Fitting a nanobody to a WXG100 protein

A helical surface poses a chemical problem: charged, polar and oily groups lie side by side, and a binder must cover the oily ones without stranding the others away from water. Here the surface belongs to a WXG100 family type VII secretion target from Lachnospiraceae.

Target sequence: MMMDVHLKVTPEELKVKAEQVNGHLSALRQRFQSMEQSVNRSASYWQGEAGDMHRRDYQERKEGIGEIFRRLSEQVSDLQAIAANYQESERQVSEFLGDLPSDVIL

Starting nanobody: QVQLVESGGGLVQAGGSLRLSCAASGSLSRFYLVGWYRQAPGKERELVAAIDRSGRLTYYADSVKGRFTISRDNAKNTVYLQMNSLKPEDTAVYYCAAMKEGLFPDYWGQGTQVTVSS

The predicted pose of the binder on its target:
Amino acid sequence: MMMDVHLKVTPEELKVKAEQVNGHLSALRQRFQSMEQSVNRSASYWQGEAGDMHRRDYQERKEGIGEIFRRLSEQVSDLQAIAANYQESERQVSEFLGDLPSDVIL
Amino acid sequence: QVQLVESGGGLVQAGGSLRLSCAASGSLSRFYLVGWYRQAPGKERELVAAIDRSGRLTYYADSVKGRFTISRDNAKNTVYLQMNSLKPEDTAVYYCAAMKEGLFPDYWGQGTQVTVSS
Repeated sequence: MMMDVHLKVTPEELKVKAEQVNGHLSALRQRFQSMEQSVNRSASYWQGEAGDMHRRDYQERKEGIGEIFRRLSEQVSDLQAIAANYQESERQVSEFLGDLPSDVIL
Repeated sequence: QVQLVESGGGLVQAGGSLRLSCAASGSLSRFYLVGWYRQAPGKERELVAAIDRSGRLTYYADSVKGRFTISRDNAKNTVYLQMNSLKPEDTAVYYCAAMKEGLFPDYWGQGTQVTVSS
């Protein structure tokens, strides 16, 4: 493999990492969906103030977790945007210097 | 209020293709994530594919990876699910769903039936 890949982060590596993180976020979201179903089912057999408090506590925690997921999703989207911008900059430089060998640029 | 309307479901033979559409009555840019879920008889509703606001990041369940493609058309305010190489186990009601603020969808469509015969 090329030595340069090991010395710096390439746009393709950024895209792969962003997709990996996105996959983990999606898998975690699925696990939380199963948990919410369990909490919601508890209303049918666990009633009263303690049960109501448990479900309210869950809703408050879910709101905080949701905000974290939204922020992480936006950060992952930003990583993709950085990779795309980097690739576009490389293309523009190559186009501008069109007659020079590509190994001269960057 | 945002309404999500699915279309494109139907009966298809195994190996065939269908394209599902999800049209929104309001701007899809309000949602940080839009996805397709499915629910087969006797099973939990599962996330099949999702796409972020930018359209650059997608997710696919392992069971559909390589066969299904999610995309969005911001001009038409629509999200698509292209389903290729369909298998009988893909038979389910497919729901479009959107997330505005929370961990789970705030809005759901009515669902569209996909039936894949062998």

All structures and binding effects described here are computed rather than measured. Numbering runs sequentially along each chain, not by an antibody scheme. Mutations are always in the nanobody, whose binding loops are CDR1, CDR2 and CDR3, and each step builds on the running best and is compared with it.

Step 1. Q: The starting design has no reliable pose, so its contacts are unknown. Is predicted binding gained or reduced with L33V in CDR1, S54R in CDR2 and F104W in CDR3? A: Gained, and all three carry forward. Arg54 forms a salt bridge with target Asp78 and a hydrogen bond with Ser77, Trp104 rests on target Gln33, and Val33 grazes target Arg29. The charge pairing plausibly helps, though no mutation is tested alone.

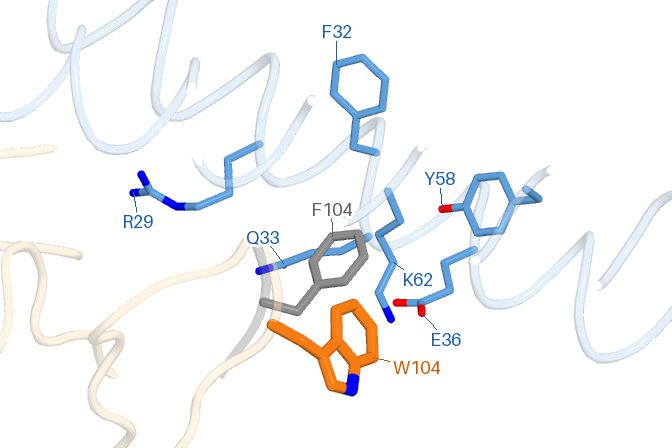
F104W near target Phe32, Gln33 and Glu36, with the old side chain gray, the new one orange and the target blue. These views use one predicted model apiece and draw its polar contacts as dashes; the discussion ignores those that don't recur across predictions.

Step 2. Q: Leu57 in CDR2 lies against target residues including Asn22, Val76 and Ser77, and Leu103 in CDR3 against target Phe32, Ile65 and Phe69. Do L57I and L103I make the binder less effective? A: Yes, far less by prediction, and no reliable pose remains. Isoleucine branches nearer the backbone, which may spoil either fit.

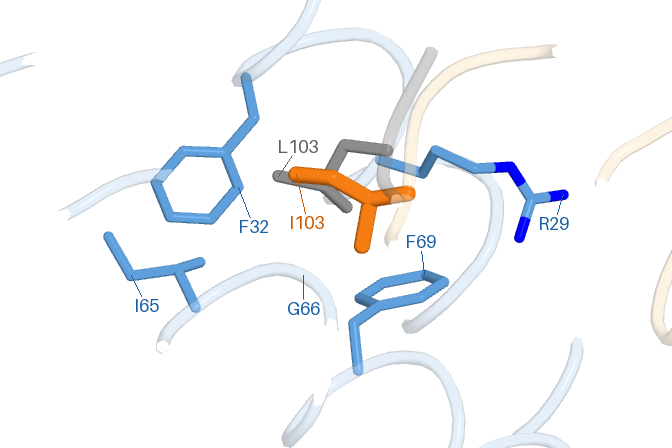
L103I, overlaid on the earlier pose, near target Phe32, Ile65 and Phe69.

Step 3. Q: Leu57 covers target Val76, while in CDR3 Met99 meets target Arg29 and Gly102 grazes target Gly66. Are L57Q, M99R and G102R likely to hurt the interaction? A: Yes, severely, and the modelled pose becomes uncertain. The added positive charges may repel target Arg29.

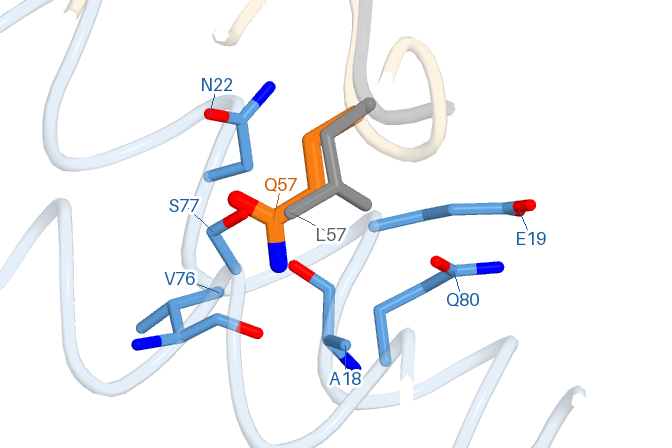
L57Q, overlaid on the earlier pose, near target Asn22 and Val76.

Step 4. Q: Tyr59 in CDR2 touches target Ser26. Is Y59T, with L57Q and G102E, harmful or helpful to the complex? A: Very harmful, the prediction says, leaving no dependable pose. Lost nonpolar packing is one possible cause.

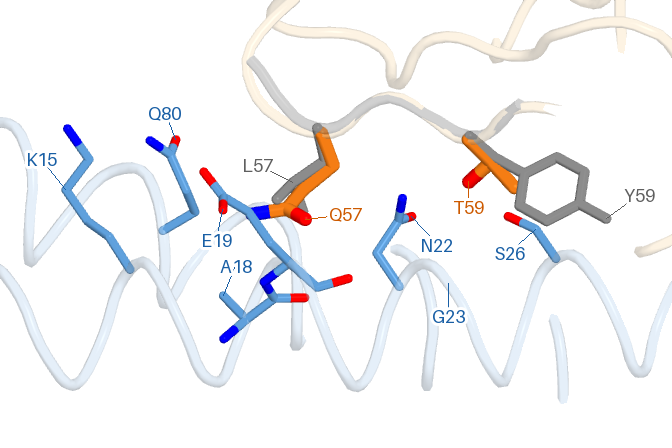
L57Q and Y59T, overlaid on the earlier pose, near target Asn22 and Ser26.

Step 5. Q: Arg56 in CDR2 leans on target Gln80, and Tyr59 on target Ser26. Do R56Q and Y59F favor or disfavor binding? A: They disfavor predicted binding. Both contacts survive, Phe59 adds target Gly23, and Trp104 gains a hydrogen bond to target Glu36, so the contacts do not explain the decline.

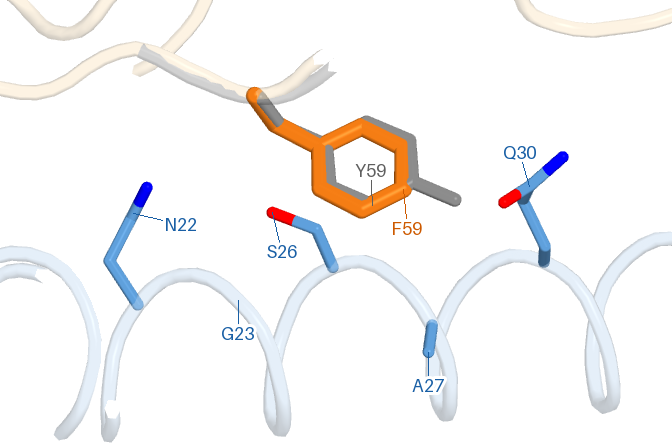
Y59F near target Gly23 and Ser26.

Step 6. Q: Thr58 in CDR2 makes a backbone hydrogen bond to target Asn22, and Gly102 skims target Gly66. Is predicted binding gained or reduced with T58N and G102I? A: Greatly reduced, with no trustworthy pose. A bulky residue may not fit where glycine sits.

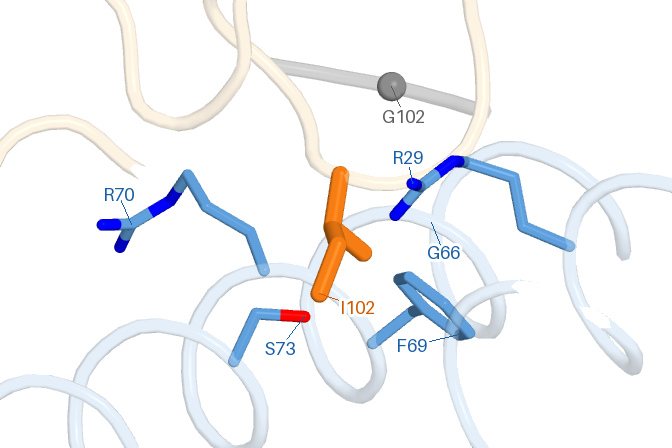
G102I, overlaid on the earlier pose, near target Gly66, Phe69 and Arg70.

Step 7. Q: Asp52 in CDR2 hydrogen-bonds to target Ser77. Do D52A and G102D render the binder less effective? A: Yes, much less in the model, which cannot place it reliably. Alanine cannot keep that side-chain bond, and losing glycine may strain CDR3.

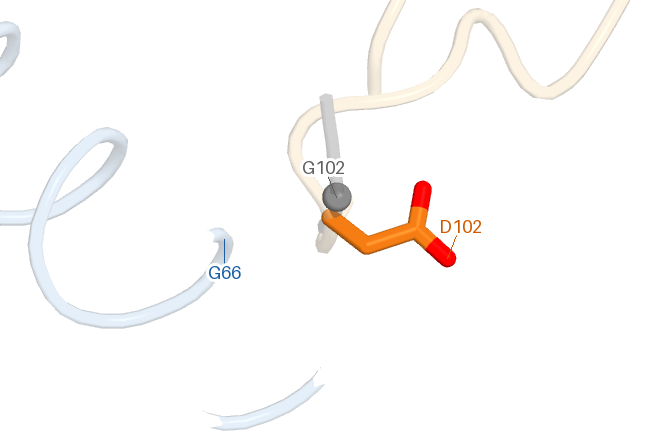
G102D, overlaid on the earlier pose, near target Gly66.

Step 8. Q: Val33, Asp52 and Arg56 meet target Arg29, Ser77 and Gln80, respectively. Would V33I, D52E and R56K be expected to hurt? A: Yes, they likely do, and the pose becomes doubtful. Every charge is preserved, suggesting that length and shape matter too.

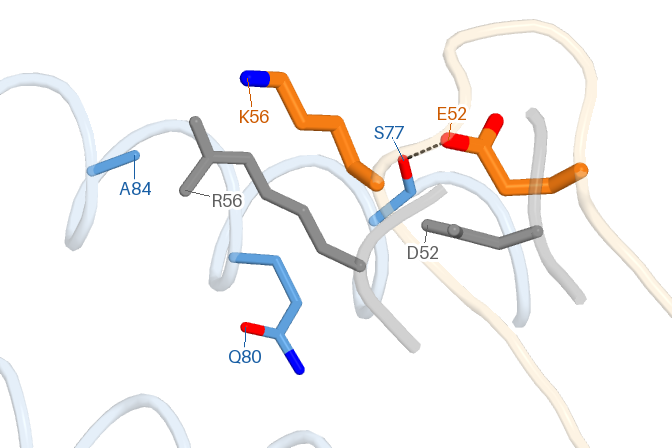
R56K and D52E near target Ser77 and Gln80.

Step 9. Q: Tyr32 in CDR1 lies on target Arg70, Ser73 and Glu74. Is Y32L, with D52S and L103I, harmful or helpful? A: Very harmful to the computed complex, whose arrangement is now unclear. Three contact points change together, so the blame cannot be assigned.

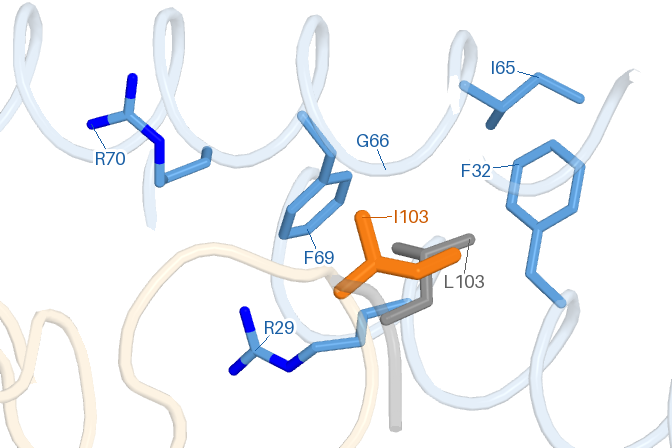
L103I, overlaid on the earlier pose, near target Phe32 and Phe69.

Step 10. Q: Tyr59 meets target Ser26, and Gly102 brushes target Gly66. Do Y59F and G102V favor or disfavor binding? A: They are predicted to disfavor it, and no convincing pose emerges. The missing hydroxyl or a stiffer loop could be responsible.

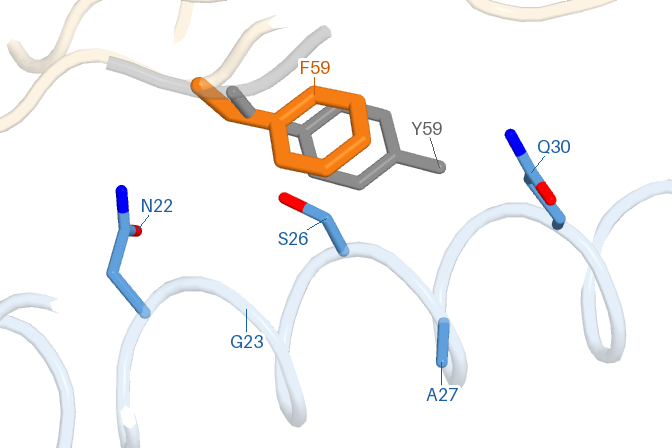
Y59F near target Ser26 and Gln30.

Step 11. Q: Glu101 in CDR3 lightly contacts target Gly66, Glu67 and Arg70. Is modelled binding gained or reduced with L57P, E101M and G102E? A: Sharply reduced, without a settled pose. Proline may distort CDR2 while removing leucine's packing.

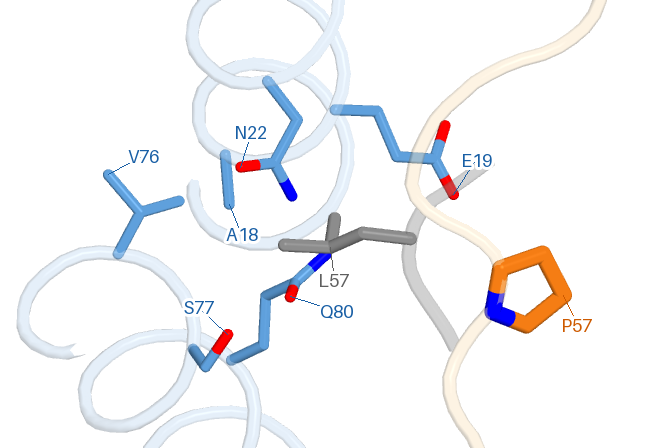
L57P near target Asn22, Val76 and Ser77.

Step 12. Q: Arg54 pairs with target Asp78, and Leu57 covers target Val76. Do R54N, L57N and G102P make the binder less effective? A: Yes, far less by prediction, and its placement is uncertain. Asparagine probably replaces neither the salt bridge nor the oily contact.

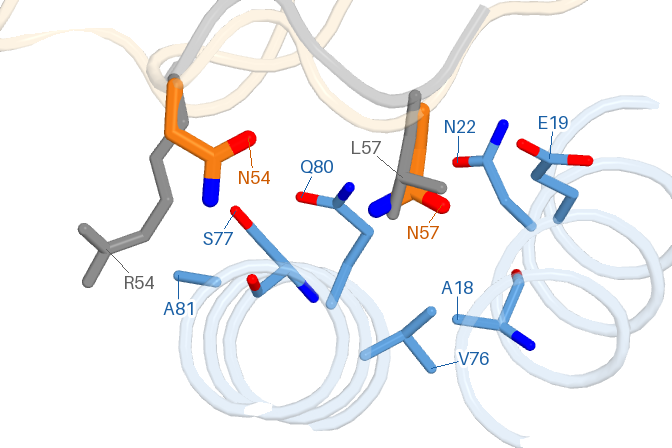
L57N and R54N, overlaid on the earlier pose, near target Val76, Ser77 and Ala81.

Step 13. Q: Pro105 in CDR3 just reaches target Gln33. Is P105F, with Y32T and L57E, likely to hurt? A: Yes, badly, and no pose is modelled with confidence. Burying a charge in leucine's place may be costly.

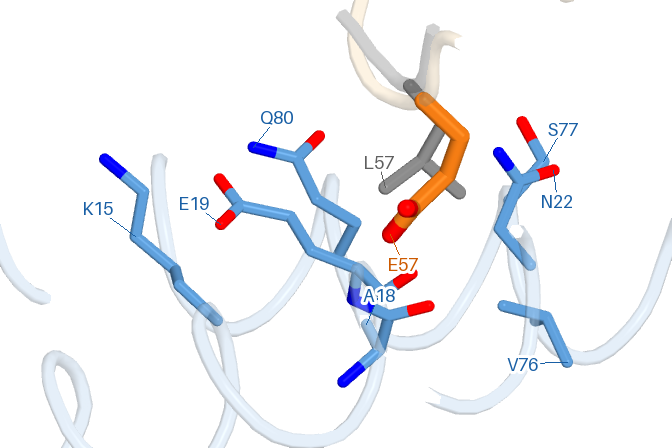
L57E, overlaid on the earlier pose, near target Glu19 and Val76.

Step 14. Q: Val33 grazes target Arg29, and Glu101 sits beside target Glu67. Are V33D and E101H harmful or helpful? A: Helpful in the prediction, and both join the running best. His101 hydrogen-bonds to target Glu63 and rests on Gly66 and Glu67, while Asp33 has no lasting contact. Removing a negative charge beside two glutamates may help, but contacts shift elsewhere too. Arg54 and Arg56 gain salt bridges to target Glu74 and Asp78, respectively, framework Glu44 bonds to target Gln37, and Tyr32 loses its packing.

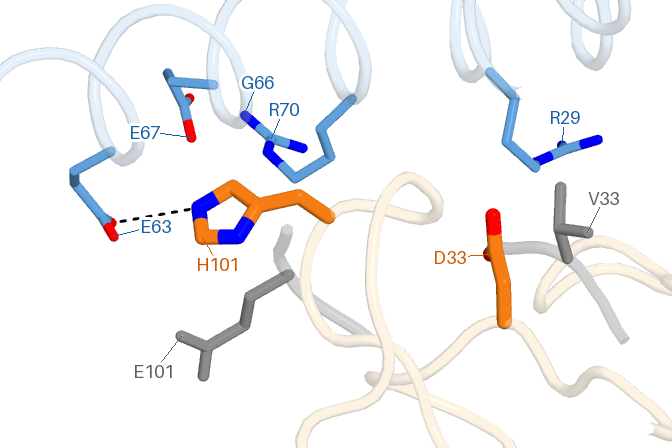
E101H and V33D near target Arg29, Glu63 and Glu67.

Step 15. Q: Arg53 in CDR2 touches target Arg70, Leu57 still covers target Val76, and the Gly102 backbone now hydrogen-bonds to target Arg29. Do R53A, L57I and G102A favor or disfavor binding? A: They strongly disfavor computed binding, leaving the pose unresolved. Even small changes at 57 or 102 may fit poorly, though losing Arg53 could also matter.

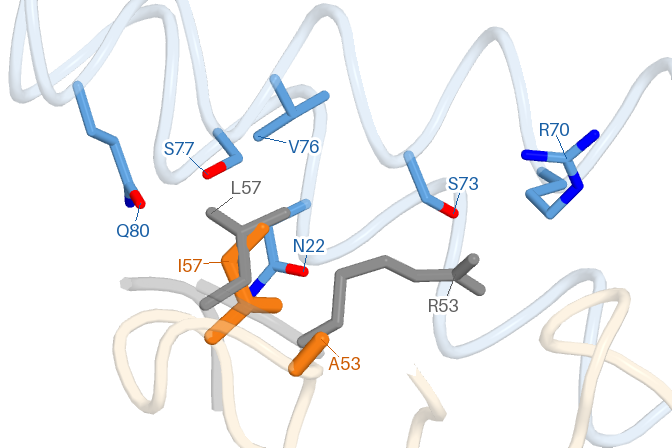
L57I and R53A near target Arg70 and Val76.

Step 16. Q: Asp52 bonds to target Ser77, Arg54 to target Glu74 and Asp78, and Tyr59 to target Gln30. Is predicted binding gained or reduced with D52Q, R54P and Y59D? A: Reduced. Gln52 bonds to target Ser73 and Asp59 pairs with target Arg29, but Pro54 makes no stable contact. The new bonds apparently do not repay those lost.

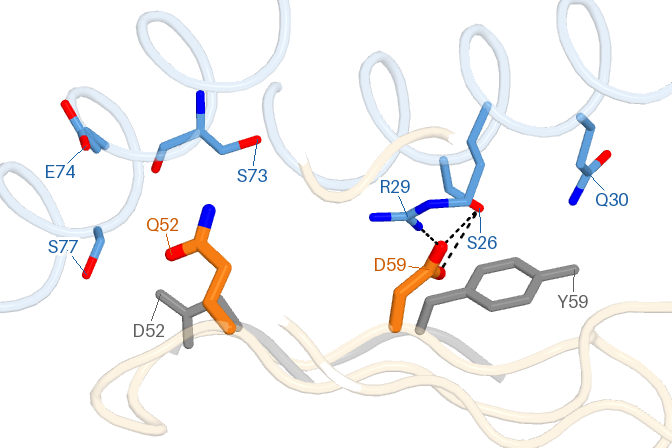
Y59D and D52Q near target Ser26, Arg29 and Ser73.

Step 17. Q: Arg56 bonds to target Ser77 and Asp78, Met99 now lacks a regular partner, and His101 bonds to target Glu63. Do R56F, M99L and H101Y render the binder less effective? A: No, more effective by prediction, and all three carry forward. Phe56 lies on target Gln80 and Ala81, and Leu99 brushes target Arg29. Tyr101 keeps the hydrogen bond and spreads over target Glu63, Gly66, Glu67 and Arg70, while Arg53 takes over from Arg54 in pairing with target Glu74. Broader aromatic packing may outweigh the lost polar bonds.

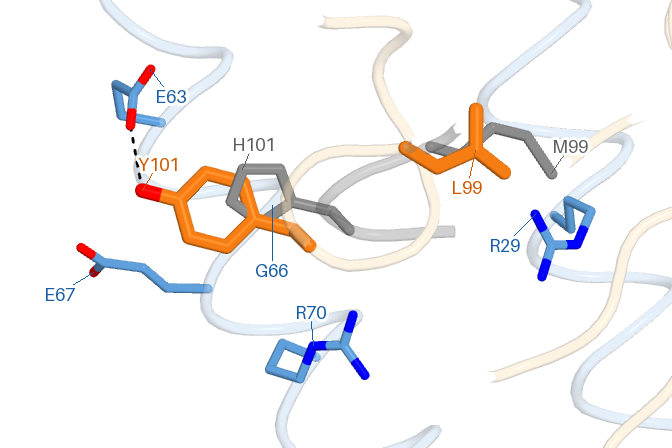
H101Y and M99L near target Arg29, Glu63 and Arg70.

Step 18. Q: Tyr101 spans target Glu63 to Arg70, and Gly102 bonds to target Arg29. Are Y101N and G102V likely to hurt? A: Yes, the expected loss is large. Val102 keeps the backbone bond and adds target Phe69 and Arg70, but Asn101 touches only target Gly66, and binder Lys100 loses its salt bridge to target Glu63. Losing the ring and crowding the loop may both contribute.

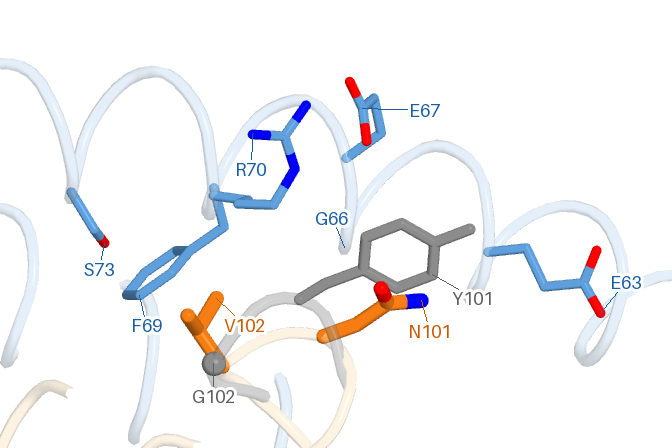
Y101N and G102V near target Glu63, Gly66 and Phe69.

Step 19. Q: Asp52, Tyr59 and Gly102 hydrogen-bond to target Ser77, Gln30 and Arg29, respectively. Are D52G, Y59E and G102A harmful or helpful? A: Very harmful to the modelled complex. Gly52 loses steady contact, Glu59 trades target Gln30 for a salt bridge to Arg29, and Ala102 keeps its bond while touching target Phe69. Again, a new charge pair seems insufficient compensation.

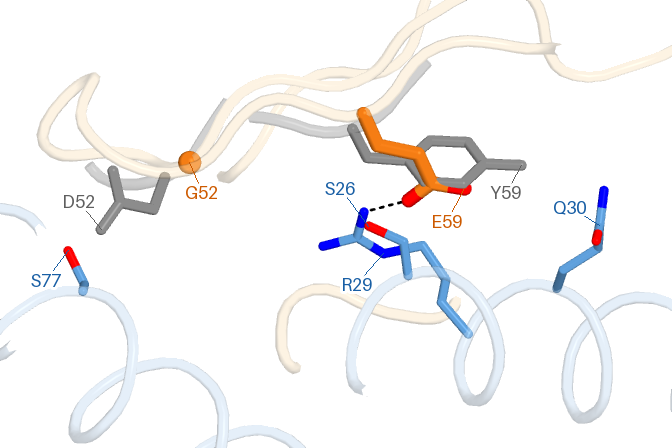
Y59E and D52G near target Arg29, Gln30 and Ser77.

The overall best is the design from step 17, carrying L33D, S54R, R56F, M99L, E101Y and F104W relative to the start. Its predicted binding is far better than the starting design's, with moderate confidence in the interface.

Final nanobody: QVQLVESGGGLVQAGGSLRLSCAASGSLSRFYDVGWYRQAPGKERELVAAIDRRGFLTYYADSVKGRFTISRDNAKNTVYLQMNSLKPEDTAVYYCAALKYGLWPDYWGQGTQVTVSS

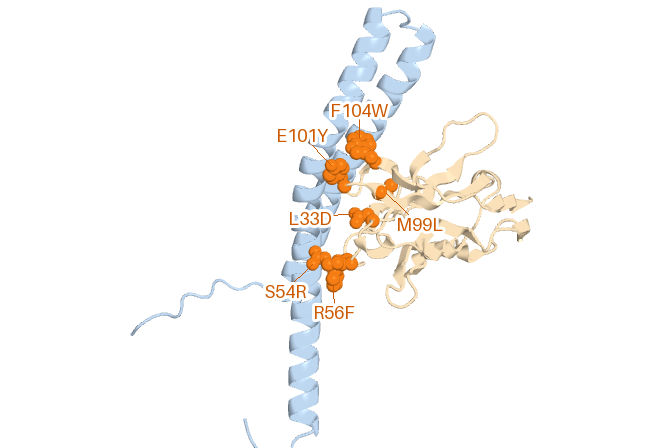
The whole final complex, with the target pale blue, the binder pale orange and side chains that differ from the start as orange spheres.

The predictions favor an interface carried by CDR2 and CDR3. In CDR2, they favor a short hydrogen-bond acceptor, Asp52, at target Ser77, and positive Arg53 and Arg54 opposite target Glu74 and Asp78. Nonpolar Phe56 covers target Gln80 and Ala81, Leu57 fits against target Leu25 and Val76, and Tyr59 offers both a ring and a hydrogen bond to target Gln30.

In CDR3, they favor Lys100 and aromatic Tyr101 at target Glu63, followed by glycine at 102. Large hydrophobic residues complete the loop, with Leu103 on target Phe32 and Phe69 and Trp104 on target Glu36, Lys62 and Ile65.

The predictions argue against replacing binder Asp52, Leu57, Tyr59, Gly102 or Leu103, even with close relatives, and against trading Tyr59 for an acid to reach target Arg29. Every such variant fares worse, although each carries several mutations, so the case rests on a repeated pattern rather than on isolated effects.